# Tuning a nanobody against the phospholipid-binding protein MlaC

A glutamate stands out among the tyrosines and aliphatic side chains of this site on MlaC, a phospholipid-binding protein from Gammaproteobacteria. Every complex described here is a computed model, and every outcome is a prediction rather than a measurement.

Target sequence: MMFSFFIAVMSLFQTVNAQEDPVSVIKNTSDQLFKTLKEQKTVLKKDPNKVYGIVENILVPRFDFGTISQWVMGRSWRTATPAQRDEFTAEFKRLLINTYAGVLLDYSDEKLNVLPLPPNAAKGDEVTVRSEIISKDRPPIAINYSMIKANNRWMVYDVSVEGVSIVANYRSEIRELVSRNGIDGMIKVIKSKNK

Starting nanobody: QVQLQESGGGLVQAGESLRLSCAASGGTFSSNGMGWFRQAPGKEREFVASISSSLGTTYAMDFVKGRFTISRDNSKNTLYLQMNSLKPEDTAVYYCAAGLLPLVIRSNSRGAYWGQGTQVTVSS

The two are predicted to dock like this:
């Protein structure tokens, strides 16, 4: 009786007192997300708005969209008004969720293998967490998370797929749109994709 | 998985046009960034043009800009490359590629899906 109680109490204290390390952030967030998506997969395939809500509630709190938006806008960030920055950040977040929610649902049956960090990798305030999607019928797909420690929390500011940065890709597209349409025109294009 | 089949290649004279097609099956065509690559004999495969699935933004290398136009028709699950003002230097096997995600395709990544290629030969 006392032995079982001590084990349960120690387990609870460990989870309450631990700050999530960057590997745990990725593993726990992805486990929660994929479990939720997998359990409801048939219903969610018929209702994209519910997929959006699940992704926004589980995944988005671990992303630094302020930093992401600044990087994606590049030089245009400095000339943008506060209202333009806020609108871009909101619409770009919506675009990313809309674009990748279906993909996340489709991969929810696959296994994500989150790799351990090299020694001393998390000593600073930036780290890369490496992972792979494991499939029966194809080679593993490498997915790496660039993370920064801000306000004593590890946050994702970039994701790369087989070495290709999502942030760098969008930065190129956004620069092209701003060049053609200006900042307001670029935001209007994003809003049209989000309808 | 996504399967890609190129068509529309052939032998043409310099200055003529060709339209390449890439039919996709077995996947969600609209969710993949799509692109065209080419490989001349004895050279490495090189990027030609791409179109993103998220914003529909196109990108083409300077050596084909103004002459080649990439487009996609999601209702037919088909990617196109309209090649105008063809030059002998454009002679190559042209490959269709689909990215693993809606990302813009930039290189010969291990995770991309590839077609078998279609030969384009431009004579003087």
């Amino acid at each position: 009786m006392m032995f079982s109680f001590f084990i349960a109490v120690m387990s609870l204290f460990q989870t309450v007192n631990a700050q999530e390390d960057p590997v745990s952030v990725i593993k726990n967030t992805s486990d929660q997300l994929f479990k939720t998506l997998k359990e409801q997969k048939t219903v969610l395939k018929k209702d994209p708005n519910k997929v959006y809500g699940i992704v926004e509630n589980i995944l988005v709190p671990r992303f630094d969209f302020g930093t992401i938006s600044q990087w994606v806008m590049g030089r245009s960030w400095r000339t943008a008004t506060p209202a333009q920055r806020d609108e871009f950040t909101a619409e770009f977040k919506r675009l990313l969720i809309n674009t990748y929610a279906g993909v996340l649902l489709d991969y929810s049956d696959e296994k994500l293998n989150v790799l351990p960090l090299p020694p001393n990798a998390a000593k600073g305030d930036e780290v890369t967490v490496r992972s792979e999607i494991i499939s029966k019928d194809r080679p593993p797909i490498a997915i790496n998370y660039s993370m920064i420690k801000a306000n004593n929390r590890w946050m994702v500011y970039d994701v790369s797929v087989e070495g290709v940065s999502i942030v760098a890709n969008y930065r190129s597209e956004i620069r092209e749109l701003v060049s053609r349409n200006g900042i307001d025109g670029m935001i209007k294009v994003i809003k049209s994709k989000n309808k | 998985q996504v399967q890609l089949q190129e068509s529309g290649g052939g032998l043409v004279q310099a200055g003529e046009s060709l339209r390449l097609s890439c039919a996709a099956s077995g996947g969600t065509f609209s969710s993949n960034g799509m692109g065209w690559f080419r490989q001349a004999p004895g050279k490495e495969r090189e990027f030609v043009a791409s179109i993103s699935s998220s914003l529909g933004t196109t990108y083409a290398m300077d050596f084909v800009k103004g002459r080649f136009t990439i487009s996609r028709d999601n209702s037919k699950n088909t990617l196109y490359l309209q090649m105008n003002s063809l030059k002998p230097e454009d002679t190559a096997v042209y490959y269709c590629a689909a990215g693993l995600l809606p990302l813009v395709i930039r290189s010969n990544s291990r995770g991309a899906y590839w077609g078998q290629g279609t030969q384009v030969t431009v004579s003087s």

Numbering is sequential along each chain, with no antibody scheme, and residues belong to the binder unless marked as the target's. At the start, CDR2 hydrogen-bonds to that glutamate, target Glu173, while CDR3 covers a hydrophobic patch that includes target Tyr100, Val103, Ile141 and Val161.

1. What does glutamate in place of Leu100 in CDR3 do? Predicted binding is reduced. The leucine rests against target Ile141, where a charge is probably costly to bury, but the variant's pose is too uncertain to confirm this.

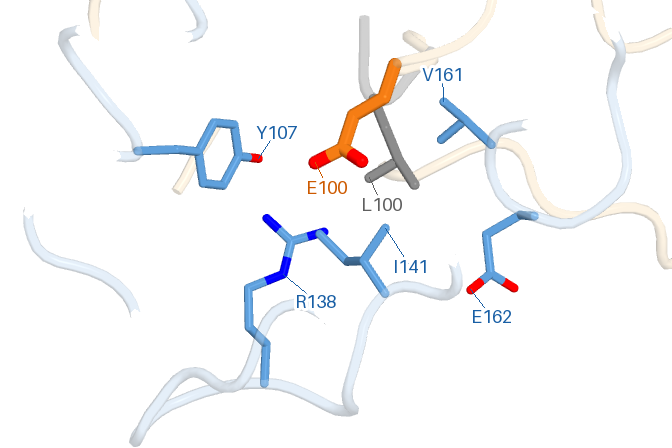
Glutamate in place of Leu100, overlaid on the earlier pose near target Ile141 and Glu162, with the old side chain gray, the new orange and target residues blue. Here and below, any dashes link polar atoms that lie close in one sampled model; some don't hold up in repeat predictions, and the text doesn't count them.

2. How does glutamate in place of Arg106 in CDR3 fare? Computed binding goes down. The arginine only grazes target Ser172, and the variant cannot be placed reliably, so the contacts leave the loss unexplained.

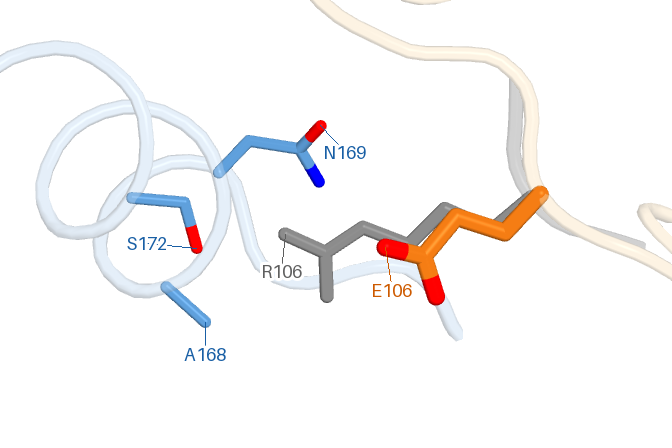
Glutamate in place of Arg106, overlaid on the earlier pose near target Asn169 and Ser172.

3. What about serine in place of Leu100? The variant is less likely to bind, by the model. Its pose is also uncertain, but both polar replacements suggest that the surface around target Ile141 prefers a hydrophobic partner.

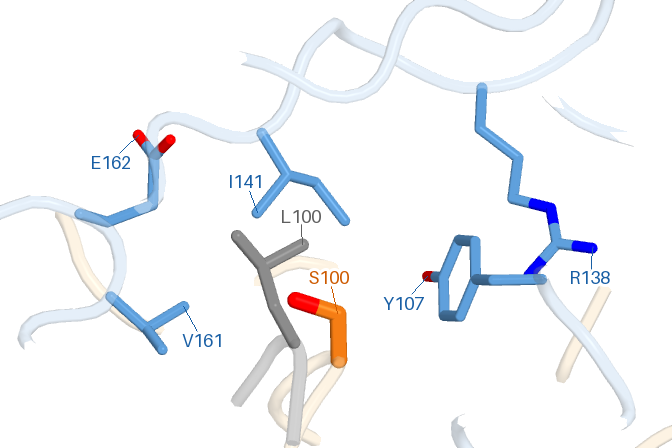
Serine in place of Leu100, near target Tyr107 and Ile141.

4. What follows from glycine in place of Pro102 in CDR3? Predicted binding is improved, making this the best design so far. Proline's packing against target Thr99 and Tyr100 fades, but in CDR1, Thr28 gains a hydrogen bond to target Asp106 and Ser31 to the backbone of target Thr99. A more flexible CDR3 may let the neighboring loop settle.

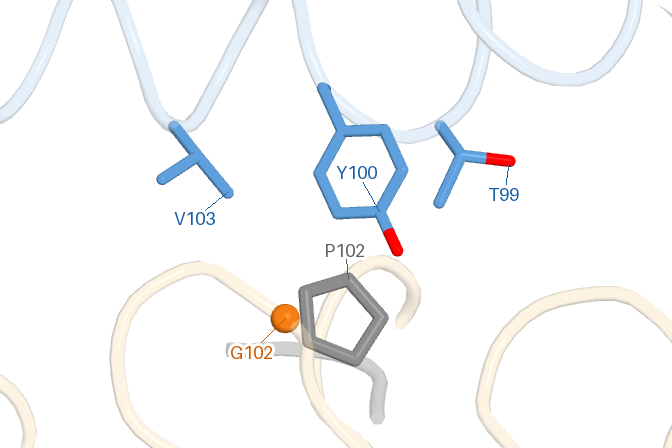
Glycine in place of Pro102, near target Thr99, Tyr100 and Val103.

5. What happens with tyrosine in place of Asn32, isoleucine in place of Gly102 and threonine in place of Ser107? The modelled interaction gets much stronger, and all three are carried forward. The pose shifts: Tyr32 brings its ring against target Val103, where asparagine had no steady contact, Ile102's backbone hydrogen-bonds to target Asn169, and Thr107 brushes target Val164. Leu100 also moves from target Ile141 to target Tyr100 and Val103. Better hydrophobic coverage may help, but no single mutation can be credited.

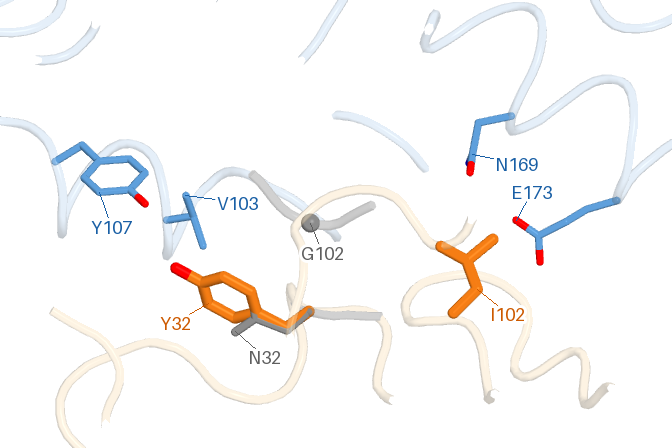
Isoleucine in place of Gly102 and tyrosine in place of Asn32, near target Val103 and Asn169, with the old binder overlaid on the new pose.

6. What of methionine in place of Ser53, lysine in place of Thr57 and serine in place of Leu101? Computed binding drops sharply. Met53 meets target Thr99, and Lys57 hydrogen-bonds to target Ser172 instead of target Glu173. Ser101 gives up leucine's packing against target Val161, Val164, Ile166 and Asn169, a plausible cause that this variant does not isolate.

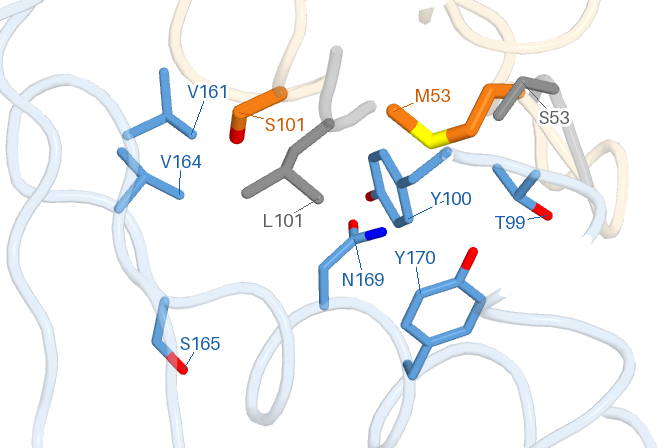
Serine in place of Leu101 and methionine in place of Ser53, near target Thr99, Val161 and Val164.

7. How does CDR3 take methionine in place of Leu100, tyrosine in place of Ser109 and aspartate in place of Tyr113? Predicted binding is greatly reduced. In a shifted pose, Asp113 forms a salt bridge with target Arg138 but loses the ring's packing there and the hydrogen bond to target Tyr107. Met100 leaves target Tyr100, and Tyr109 finds no steady partner. The charge pair apparently cannot repay these losses.

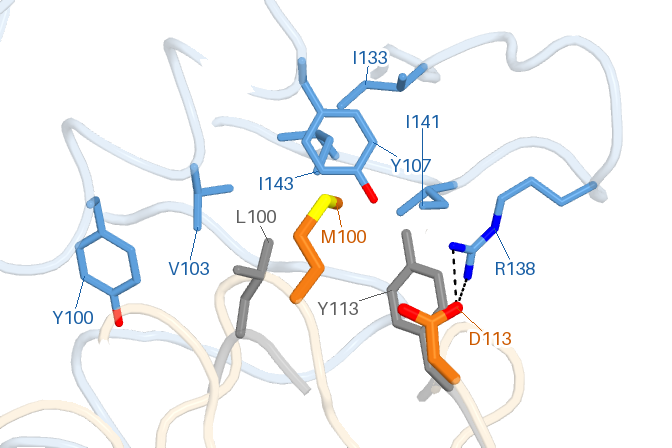
Methionine in place of Leu100 and aspartate in place of Tyr113, near target Tyr100, Tyr107 and Arg138.

8. What comes of isoleucine in place of Ser31, isoleucine in place of Leu55 and serine in place of Thr107? The variant is predicted to bind far more weakly. Ile55 keeps leucine's packing partners and position 107 remains marginal. Suspicion therefore falls on CDR1, where Ile31 lacks the hydroxyl that bonded to target Thr99's backbone and Tyr32 loses target Val103.

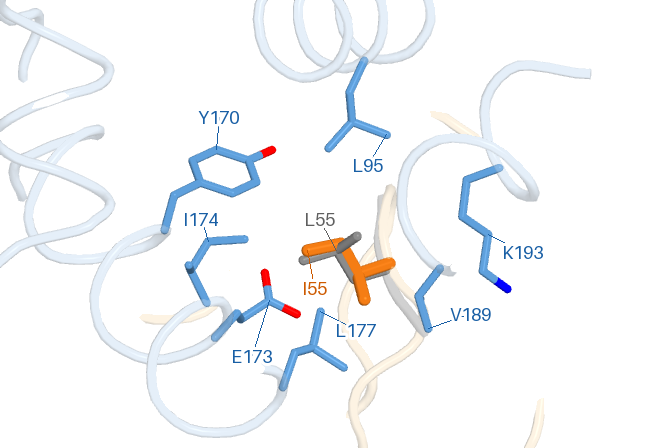
Isoleucine in place of Leu55, near target Leu95, Glu173 and Leu177.

9. And isoleucine in place of Leu100, leucine in place of Ile102 and arginine in place of Tyr113? The modelled interaction gets much weaker. Backbone hydrogen bonds to target Tyr100 and Asn169 disappear, and Arg113 puts a positive charge beside target Arg138. Both repulsion and a disturbed loop may contribute.

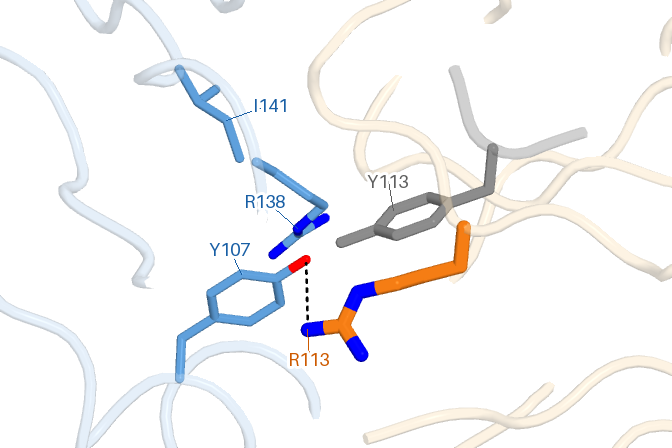
Arginine in place of Tyr113, near target Tyr107 and Arg138.

10. What does glycine in place of Ser54 in CDR2 do? Computed binding goes up, and the mutation is kept. Serine hydrogen-bonds to target Thr99 and Tyr170, whereas glycine hardly reaches the surface, so the contacts do not explain the gain.

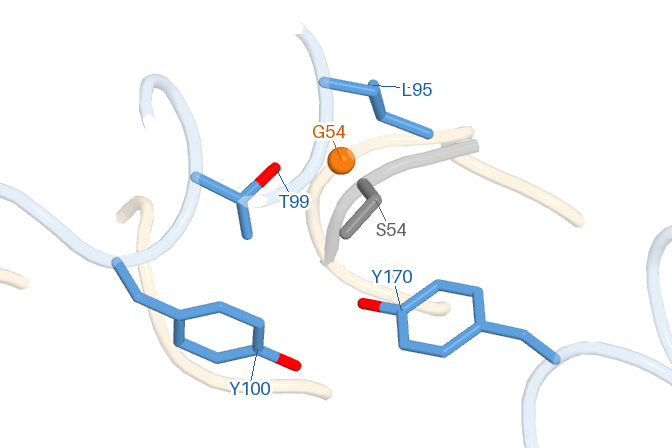
Glycine in place of Ser54, near target Leu95, Thr99 and Tyr170.

11. How does arginine in place of Leu103 in CDR3 compare? Predicted binding is essentially unchanged, so leucine stays. Arginine preserves the packing against target Val164 and Asn169, presumably through its long aliphatic stem, and adds a hydrogen bond to target Ser172 without evident benefit.

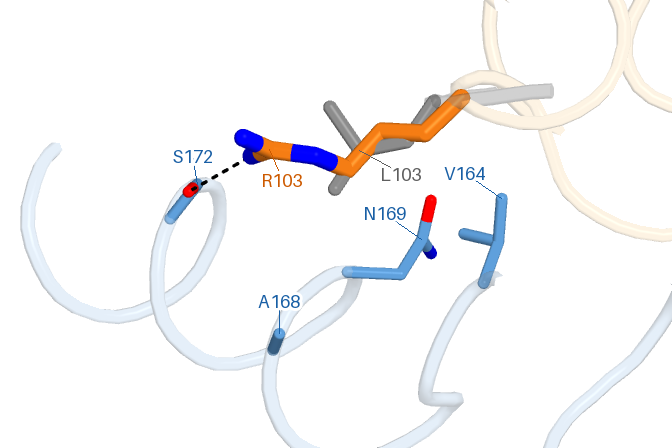
Arginine in place of Leu103, near target Val164, Asn169 and Ser172.

12. What about isoleucine in place of Ser53 in CDR2? The variant is far less likely to bind, by the model. Isoleucine presses against target Thr99 and Tyr100, which serine only skims, but hydrogen bonds from Thr28 to target Gly102 and from Leu100 to target Tyr100 are lost. The added bulk may displace neighboring loops.

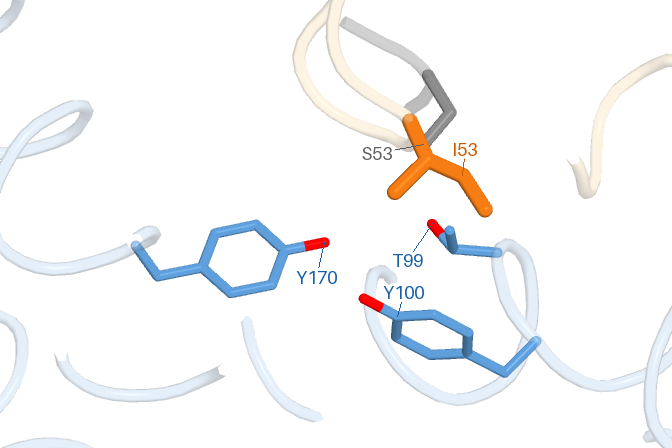
Isoleucine in place of Ser53, near target Thr99, Tyr100 and Tyr170.

13. What results from proline in place of Leu101, glycine in place of Ile102 and arginine in place of Leu103? Computed binding holds about level, and the variant is set aside. Pro101 trades leucine's broad packing for target Val103, and backbone bonds to target Asn169 vanish. Arg103 and Leu100 now cover target Val161, perhaps compensating.

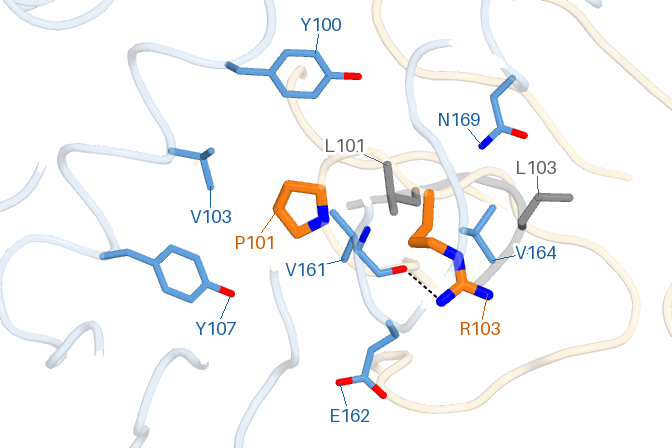
Proline in place of Leu101 and arginine in place of Leu103, near target Val103 and Val161, with the old binder overlaid on the new pose.

14. What of threonine in place of Ser52, glycine in place of Ile102 and arginine in place of Leu103? This variant is predicted to bind more tightly and becomes the best design so far. Thr52 keeps the hydrogen bond to target Glu173 and, with an extra methyl group, adds packing. Backbone bonds to target Asn169 go, while Arg103 lies along target Val161, Glu162 and Val164. Comparison with the previous variant suggests that Thr52, retaining Leu101, or both make the difference.

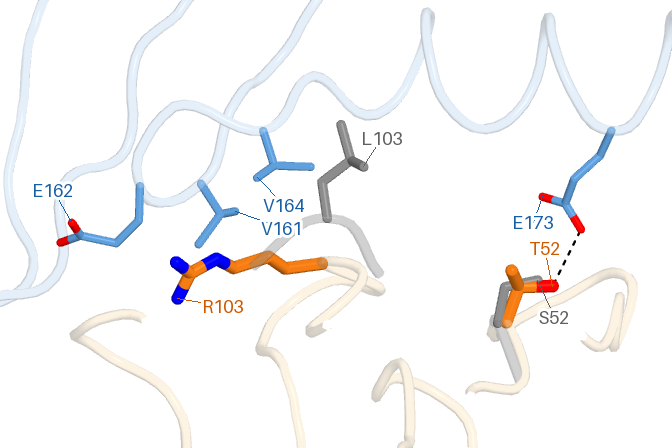
Arginine in place of Leu103 and threonine in place of Ser52, near target Glu162 and Glu173, with the old binder overlaid on the new pose.

15. How do serine in place of Thr28, glycine in place of Ser30 and arginine in place of Gly111 fare? Predicted binding is reduced, although Arg111 gains a salt bridge with target Glu162. Position 30 still just brushes the target, but Ser28 loses threonine's contact with target Val103, and Gln1 loses hydrogen bonds to target Tyr107 and Ser135. These losses may outweigh the bridge.

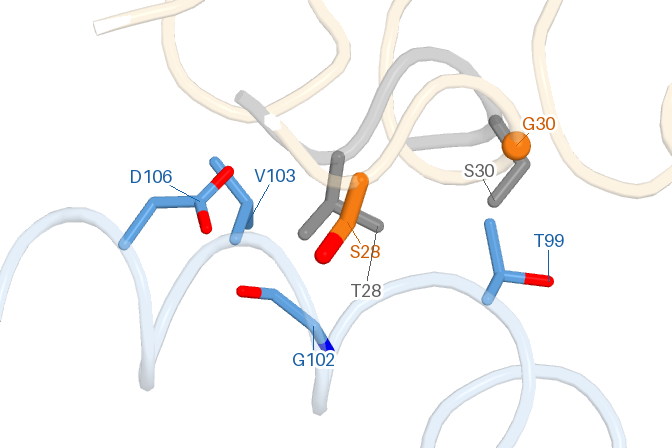
Serine in place of Thr28 and glycine in place of Ser30, near target Thr99, Val103 and Asp106.

16. What does phenylalanine in place of Tyr113 do? The modelled interaction stays much the same, and tyrosine is retained. The hydrogen bond to target Tyr107 goes while packing against target Arg138 and Ile141 persists, suggesting that the ring matters more than its hydroxyl.

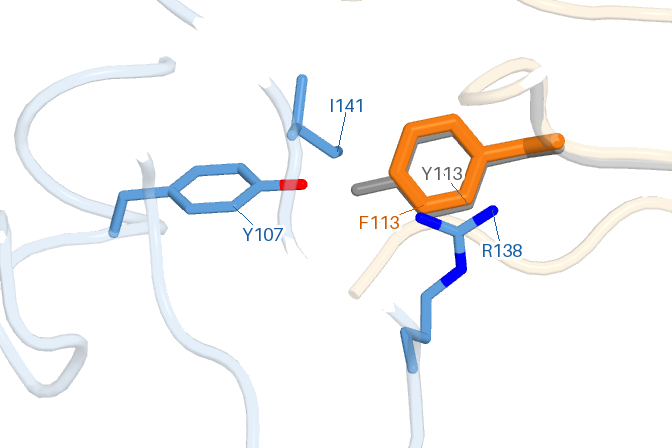
Phenylalanine in place of Tyr113, near target Tyr107, Arg138 and Ile141.

17. What about methionine in place of Gly111 in CDR3? Computed binding goes down. Glycine sits lightly by target Arg138 and Ile141, whereas methionine leans on target Glu162. As with arginine here, Gln1 loses its bonds to target Tyr107 and Ser135, so a long side chain may unsettle the fit elsewhere.

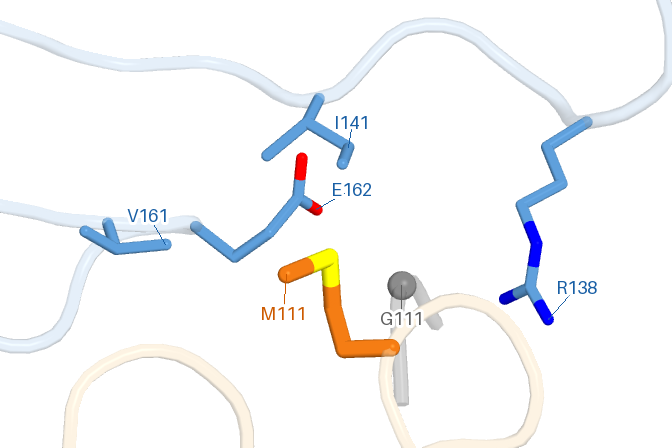
Methionine in place of Gly111, near target Arg138, Ile141 and Glu162.

The best design overall is variant 14, which is predicted to bind far more tightly than the start and has a confidently modelled interface. It carries the new residues Tyr32, Thr52, Gly54, Gly102, Arg103 and Thr107.

Final sequence: QVQLQESGGGLVQAGESLRLSCAASGGTFSSYGMGWFRQAPGKEREFVASITSGLGTTYAMDFVKGRFTISRDNSKNTLYLQMNSLKPEDTAVYYCAAGLLGRVIRTNSRGAYWGQGTQVTVSS

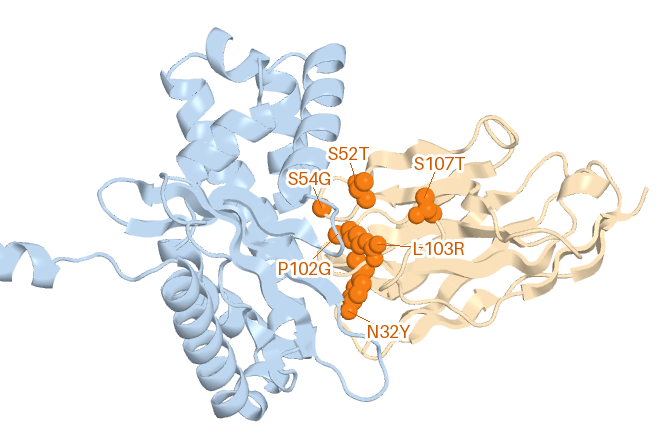
The final complex, with the target pale blue, the binder pale orange and side chains that differ from the start as orange spheres.

The predictions favor a hydrophobic center in CDR3, with Leu100 and Leu101 covering target Tyr100, Tyr107, Ile141 and Val161. Around it, they favor a long side chain at 103 and an aromatic ring at 113 against target Arg138, with Arg110 pairing with target Glu162. In CDR1, Thr28, Ser31 and Tyr32 combine hydrogen bonds and packing along the helix around target Val103. In CDR2, hydroxyls at 52 and 57 hold target Glu173 while Leu55 covers target Leu95 and Tyr170.

Small residues are preferred at 53, 54 and 111, and glycine is preferred to proline at 102. The models disfavor polar residues at 100, glutamate at 106 and, on the weaker evidence of combined mutations, either charge at 113. They also give little reason to add a salt bridge at the expense of existing packing and hydrogen bonds.